# Reading a minibinder's interface with ATP synthase subunit delta

The target is ATP synthase subunit delta from the Microgenomates group, or possibly one domain of it.

Target sequence: MFDAILAQIRTKEELDELIAEVQILLNALYQNGGEAFDSLLKTKVLQKHSKVFVEVFSKDGIDKKTYLNGLNAKLNKIEFVSIKISFEPSDDFLDRLSYFVKKNSSLETVLDIAFDPATLGGAELIYKGNYRDYSFNKIFEQEFQKSRAEILKILEEKRAIKN

Starting binder, 78 residues: GDDDDDDDDDDDEVDDFFLGIFVIIVEFILENKDKKLAKAVVKIIIASGNPELFRRVLKLLKKLDYPEALELFQALAN

The target's site combines a helix carrying Phe93, Leu97 and Phe100, strands carrying Leu125, Tyr127 and Arg132, loops around Phe87 and Gly121, and another helix carrying Phe136. The binder meets it with helices 2 and 3. All structures and outcomes here come from computation, and none has been measured.

Each step mutates the best design so far and is compared with it. Mutated residues are always the binder's.

## Step 1: Val14 to Met, Phe22 to Met, Phe28 to Tyr

What do these mutations do to the interaction with the target?

Prediction: They loosen it.

All three sit in helix 2. Met14 adds the target's Tyr127 to its Asn130 contact, and Tyr28 keeps the old packing while hydrogen-bonding to the target's Glu88 backbone. Met22, however, trades the target's Gly122 and Ala123 for Leu125, and three contacts vanish elsewhere. An extra hydrogen bond need not improve a design.

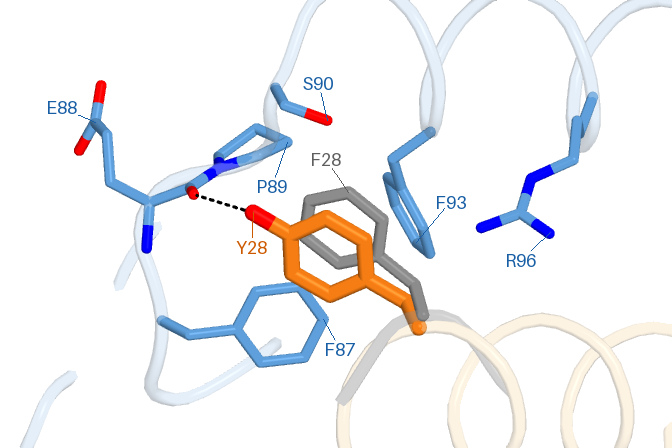
Phe28 to Tyr near the target's Phe87, Glu88 and Phe93, with the old binder laid onto the new pose, the old side chain gray, the new orange and target residues blue. The close-ups each come from a single predicted structure, whose polar contacts are dashed; the discussion ignores those that don't recur across predictions.

## Step 2: Val14 to Met, Lys43 to Arg, Leu60 to Ile

With these mutations, would the binder hold the target more firmly?

Prediction: Yes, more firmly.

The longer Met14 again reaches the target's Tyr127 as well as Asn130. Arg43, in helix 3, gives up the lysine's contact with the target's Phe136, while position 60, in helix 4, stays off the interface. Methionine's reach is a plausible cause, though not an isolated one. All three mutations carry forward.

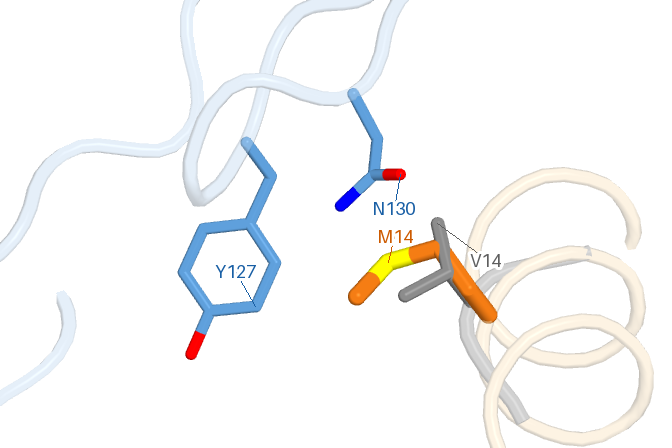
Val14 to Met beside the target's Tyr127 and Asn130.

## Step 3: Met14 to Ile, Phe18 to Lys, Leu37 to His

Would we regret ordering this variant?

Prediction: Probably; binding gets much worse.

No reliable pose emerges. Previously, Met14 lay against the target's Tyr127, Phe18 covered its strand residues Leu125, Ile126 and Tyr127, and Leu37 in helix 3 grazed its loops. Replacing that broad ring with a charged lysine seems the likeliest problem.

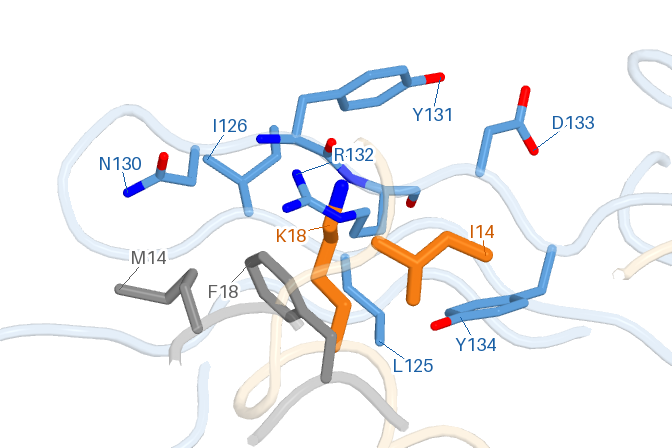
Phe18 to Lys and Met14 to Ile near the target's Leu125, Asn130 and Arg132, with the variant laid onto the earlier pose.

## Step 4: Ile21 to Leu, Ile44 to Val

Does this pair improve recognition of the target?

Prediction: No, recognition worsens.

Leu21, in helix 2, gains the target's Ile83 but loses Leu97 and Val101. In helix 3, Ile44 lay against the target's Gly121, Ser135, Phe136 and Ile139, whereas the shorter valine only brushes Tyr134 and Ser135. Shape appears to matter even among similar hydrophobic residues.

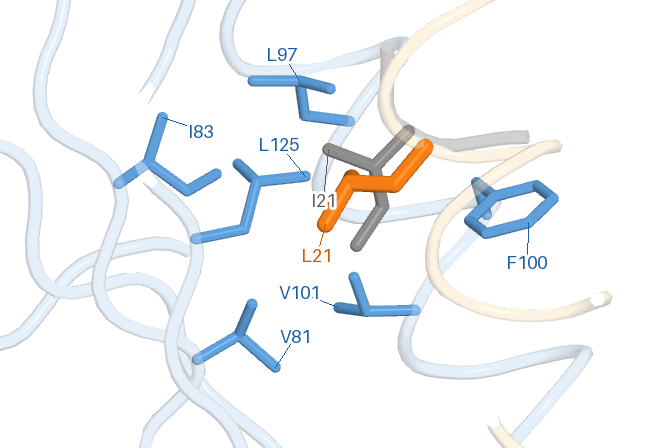
Ile21 to Leu among the target's Ile83, Leu97, Phe100 and Val101.

## Step 5: Asp15 to Arg, Phe18 to Val, Ile44 to Asn

What do these mutations do to affinity?

Prediction: They reduce it sharply.

Reversing the charge at position 15 removes the salt bridge to the target's Arg132. Val18 no longer reaches the target's Leu125 through Tyr127, and polar Asn44 retains only Phe136 of its old partners, while adding Phe140. Any of these changes could contribute.

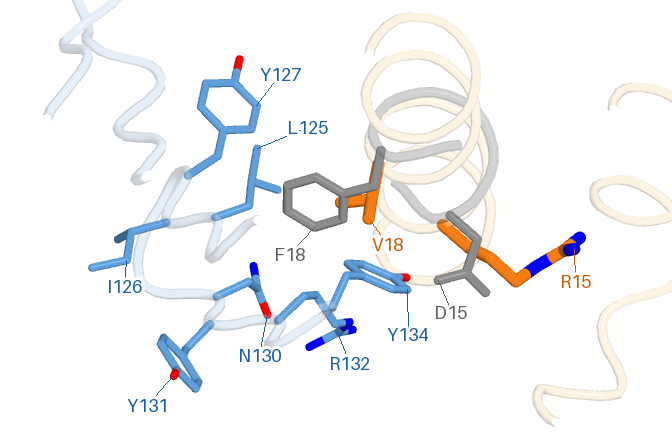
Phe18 to Val and Asp15 to Arg near the target's Tyr127, Arg132 and Tyr134.

## Step 6: Phe17 to Leu, Leu37 to Ile

Can you say whether this pair raises binding?

Prediction: It doesn't; it lowers it greatly.

Leu17, in helix 2, still meets the target's Phe100 and Tyr127 but loses Val81 and Val101, suggesting that this hydrophobic recess needs the ring's length. Ile37 also loses leucine's light touch on the target's loops.

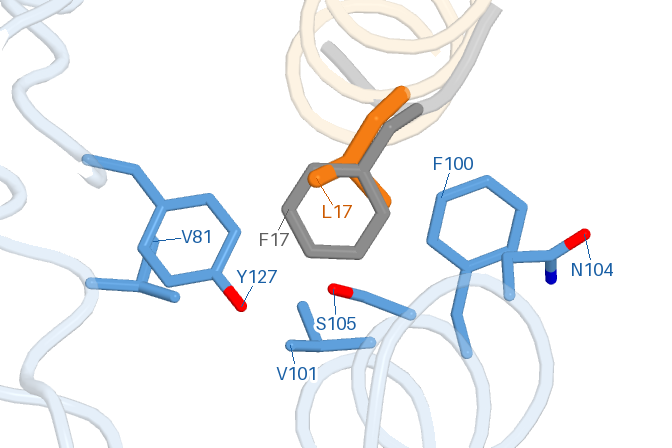
Phe17 to Leu among the target's Val81, Phe100, Val101 and Tyr127.

## Step 7: Leu19 to Ile, Ile21 to Trp

What happens to the interaction with these two mutations?

Prediction: It loosens drastically.

The variant has no dependable pose. Leu19, in helix 2, only skimmed the target's Tyr134, but Ile21 nestled among its Leu97, Phe100, Val101 and Leu125. Tryptophan is probably too bulky for that space.

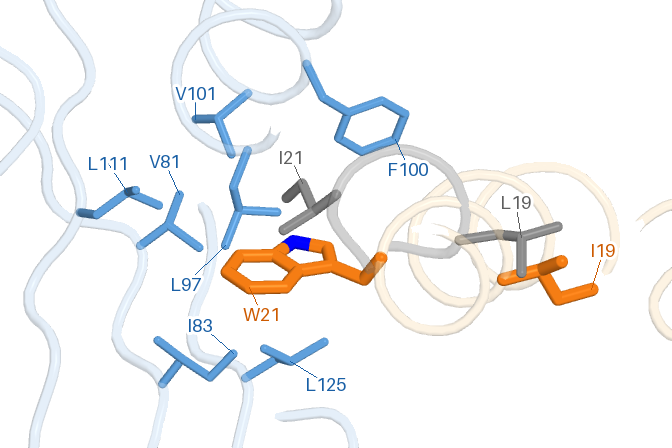
Ile21 to Trp and Leu19 to Ile, with the target's Leu97, Phe100, Val101 and Leu125.

## Step 8: Leu19 to Gly, Ile44 to Phe

Would this pair give the binder a firmer hold?

Prediction: No, a much weaker one.

Phe44 exchanges the target's Gly121 for Tyr134, while the binder's Phe22 and Ile29 lose their contacts with the target's Gly122 and Gly121, respectively. The larger ring may push the binder off that loop. Gly19 still skims Tyr134, but glycine can destabilize a helix.

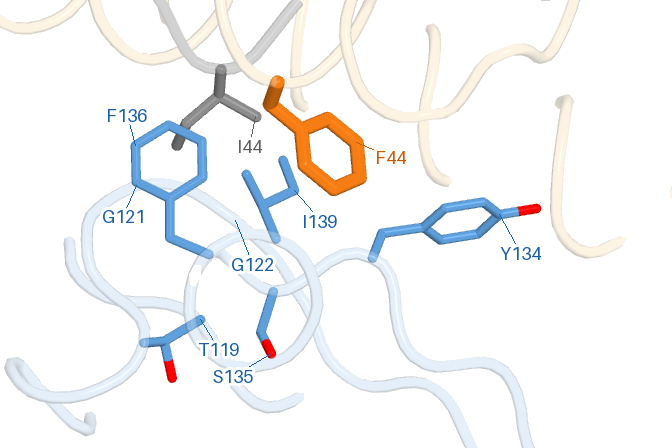
Ile44 to Phe near the target's Gly121, Tyr134, Phe136 and Ile139.

## Step 9: Leu37 to Ala, Leu53 to Arg

Is this an order we would regret?

Prediction: Probably; binding falls steeply.

No convincing pose is found. Leu37 only grazed the target's loops, and Leu53, in helix 4, its Tyr134, so those contacts explain little. The leucines may instead support the binder's own fold.

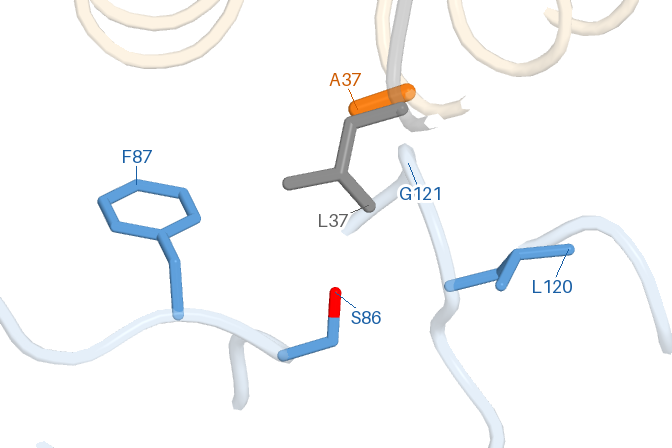
Leu37 to Ala near the target's Phe87 and Leu120, with the variant laid onto the earlier pose.

## Step 10: Leu19 to Phe, Phe22 to Leu

Do these mutations confer better recognition?

Prediction: No, recognition becomes much poorer.

Phe19 touches the target's Tyr134 as lightly as leucine did. Leu22 keeps Tyr134 but loses Gly122 and Ala123. Lacking a side chain, the target's glycine offers a flat surface that leucine may be too short to reach.

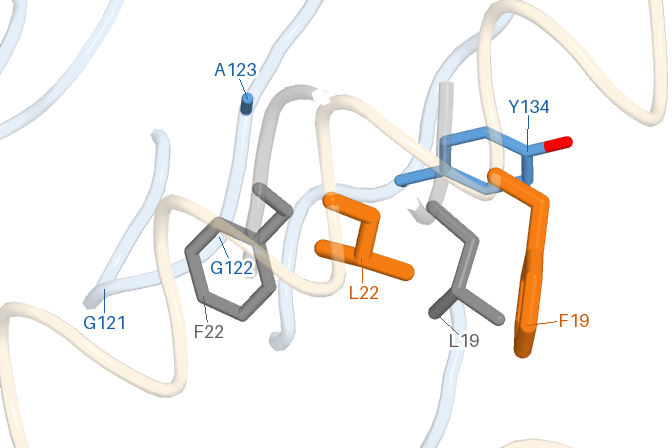
Phe22 to Leu and Leu19 to Phe, with the target's Gly122, Ala123 and Tyr134.

## Step 11: Phe28 to Ala, Val41 to Lys

A basic question: what does this pair do to affinity?

Prediction: It reduces it severely.

The pose becomes uncertain. Phe28 rested on the target's Phe87, Ser90 and Phe93, and Val41, in helix 3, on its Gly121. Alanine offers little packing surface, and lysine may be too long and charged for so close an approach. Their effects cannot be separated.

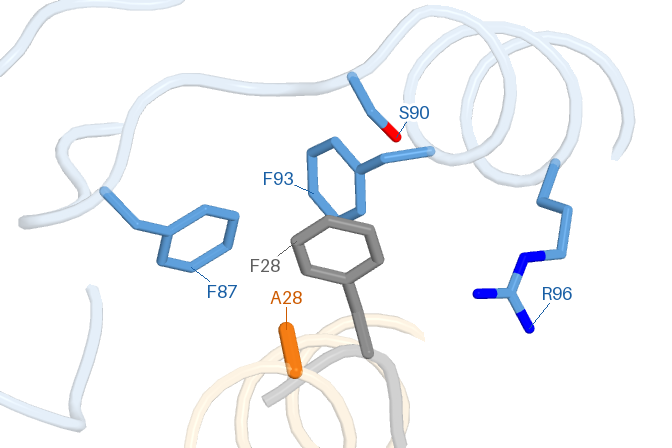
Phe28 to Ala near the target's Phe87 and Phe93, with the variant laid onto the earlier pose.

## Step 12: Ile25 to Thr, Glu31 to Ser, Ala47 to Asn

Do these mutations raise binding?

Prediction: They don't; it drops a long way.

In helix 2, Thr25 keeps the target's Phe87 but loses Ile85 and Phe93. Ser31 forfeits the salt bridge to the target's Arg96, which now has the binder's like-charged Lys63 nearby. Asn47, in helix 3, trades packing on the target's Ile139 for a hydrogen bond to Glu143, apparently too little compensation.

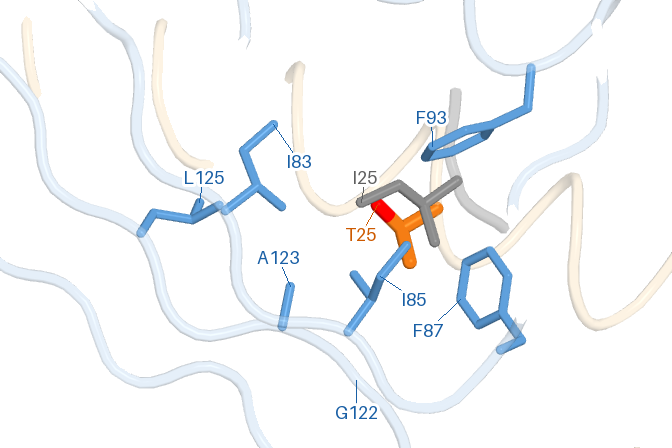
Ile25 to Thr among the target's Ile85, Phe87 and Phe93.

## Step 13: Phe28 to Asn, Ile45 to Val

What does this pair do to the interaction?

Prediction: It tightens it.

Asn28 still packs against the target's Phe87 and Phe93, losing only Ser90. Position 45, in helix 3, has no lasting target contact before or after. The contacts do not explain the gain, but they suggest that position 28 can do without a ring. Both mutations carry forward.

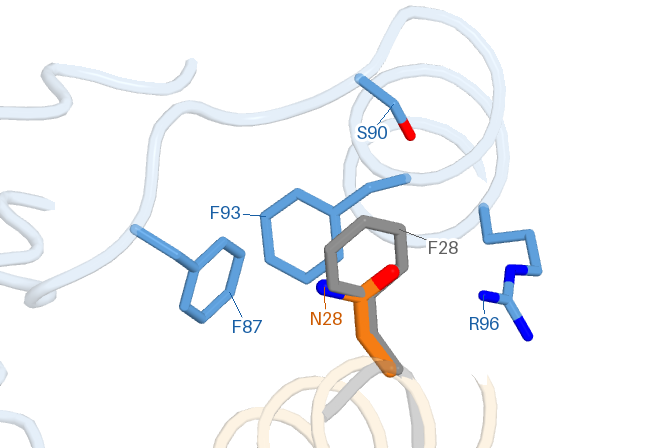
Phe28 to Asn beside the target's Phe87, Ser90 and Phe93.

## Step 14: Asp6 to Ala, Leu19 to Ala, Leu37 to Ile

Would the binder hold on more firmly with these mutations?

Prediction: No, far less firmly.

Position 6, in helix 1, remains off the interface, Ala19 gains a backbone hydrogen bond with the target's Tyr134, and Ile37 again loses touch with the target's loops. These small changes hardly explain the drop; lost packing within the binder might.

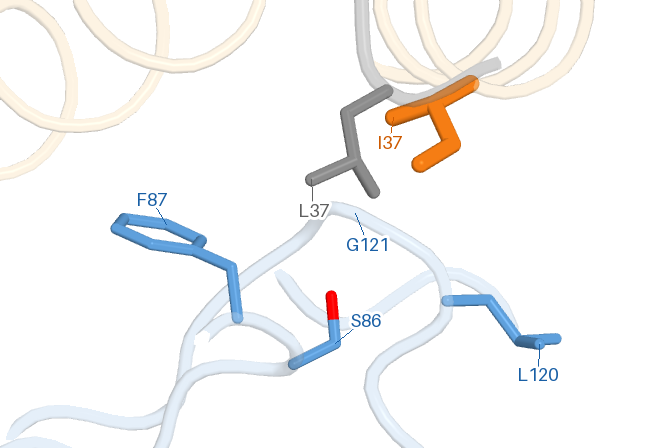
Leu37 to Ile near the target's Ser86, Phe87, Leu120 and Gly121.

## Step 15: Phe22 to Met, Lys36 to Glu, Val41 to Ala

Would we be sorry to have ordered this one?

Prediction: Not really; binding is about the same.

Met22 loses the target's Ala123 but keeps Tyr134 and, unlike in step 1, Gly122. Ala41 still meets the target's Gly121, as the binder's Ile44 now does, and position 36 in helix 3 stays clear of the target. Coverage of the glycine loop may be what matters. The best design so far stands.

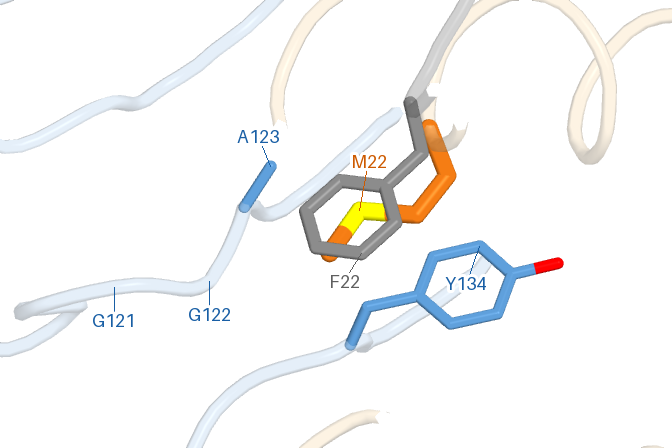
Phe22 to Met beside the target's Gly122, Ala123 and Tyr134.

## Step 16: Ala47 to Phe, Leu53 to Pro

Does this pair improve recognition?

Prediction: No, recognition worsens greatly.

Phe47 leaves the target's Ile139 for Phe144 and Ile151, with a backbone hydrogen bond to Ser147, while contacts with Ala123 and Ser135 disappear elsewhere. Pro53 makes no lasting target contact, but proline may disrupt helix 4.

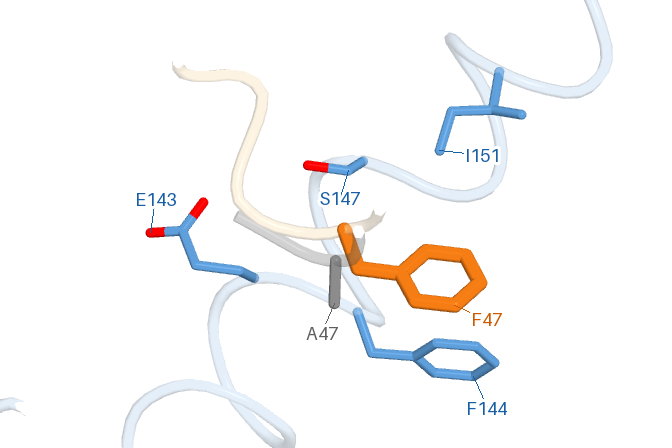
Ala47 to Phe near the target's Phe144, Ser147 and Ile151, with the old binder laid onto the new pose.

## Step 17: Asp6 to Ala, Asp7 to Gly, Tyr66 to Lys

What do these mutations do to affinity?

Prediction: They reduce it.

Positions 6 and 7 lie in helix 1 and position 66 in a loop. None steadily touches the target before or after, so contacts offer no explanation. The binder's charge or stability could be involved.

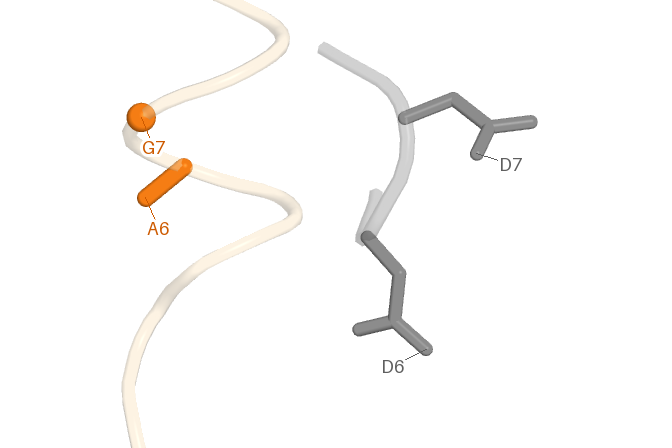
Asp6 to Ala and Asp7 to Gly, with the old binder laid onto the new pose and no target residue close enough to draw.

## What this target wants from a binder

The best design comes from step 13 and carries Val14 to Met, Phe28 to Asn, Lys43 to Arg, Ile45 to Val and Leu60 to Ile. It is predicted to bind far better than the start, with a confidently modelled interface.

Final sequence: GDDDDDDDDDDDEMDDFFLGIFVIIVENILENKDKKLAKAVVRIVIASGNPELFRRVLKILKKLDYPEALELFQALAN

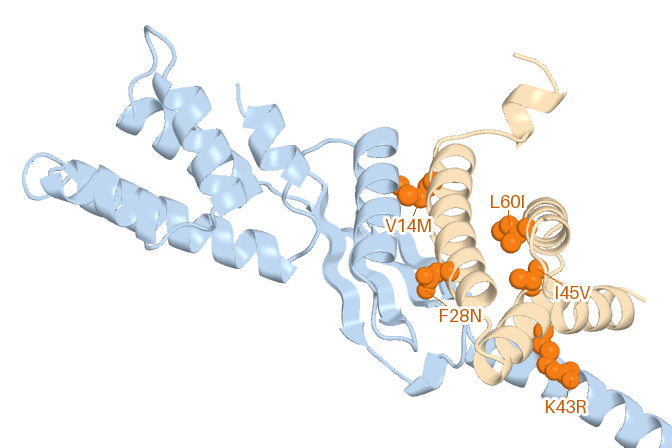
The final complex, with the target pale blue, the binder pale orange and side chains that differ from the start as orange spheres.

Because mutations come in groups, each preference is an inference. The predictions favor a hydrophobic face on binder helix 2: rings at 17 and 18, and isoleucines at 21 and 25, with Ile24 and Ile29 untested alongside. Position 22 suits phenylalanine, or sometimes methionine, reaching the target's Gly122. At the edges, they favor Met14, Asn28, and acidic Asp15 and Glu31 opposite the target's Arg132 and Arg96. On helix 3, they favor valine or alanine at 41, isoleucine at 44 and alanine at 47.

The predictions argue against shrinking the rings at 17 and 18, crowding positions 21 and 44, or putting charges into hydrophobic contacts. They also favor keeping the binder's Leu19, Leu37 and Leu53: these make little target contact, yet every variant replacing one fares far worse.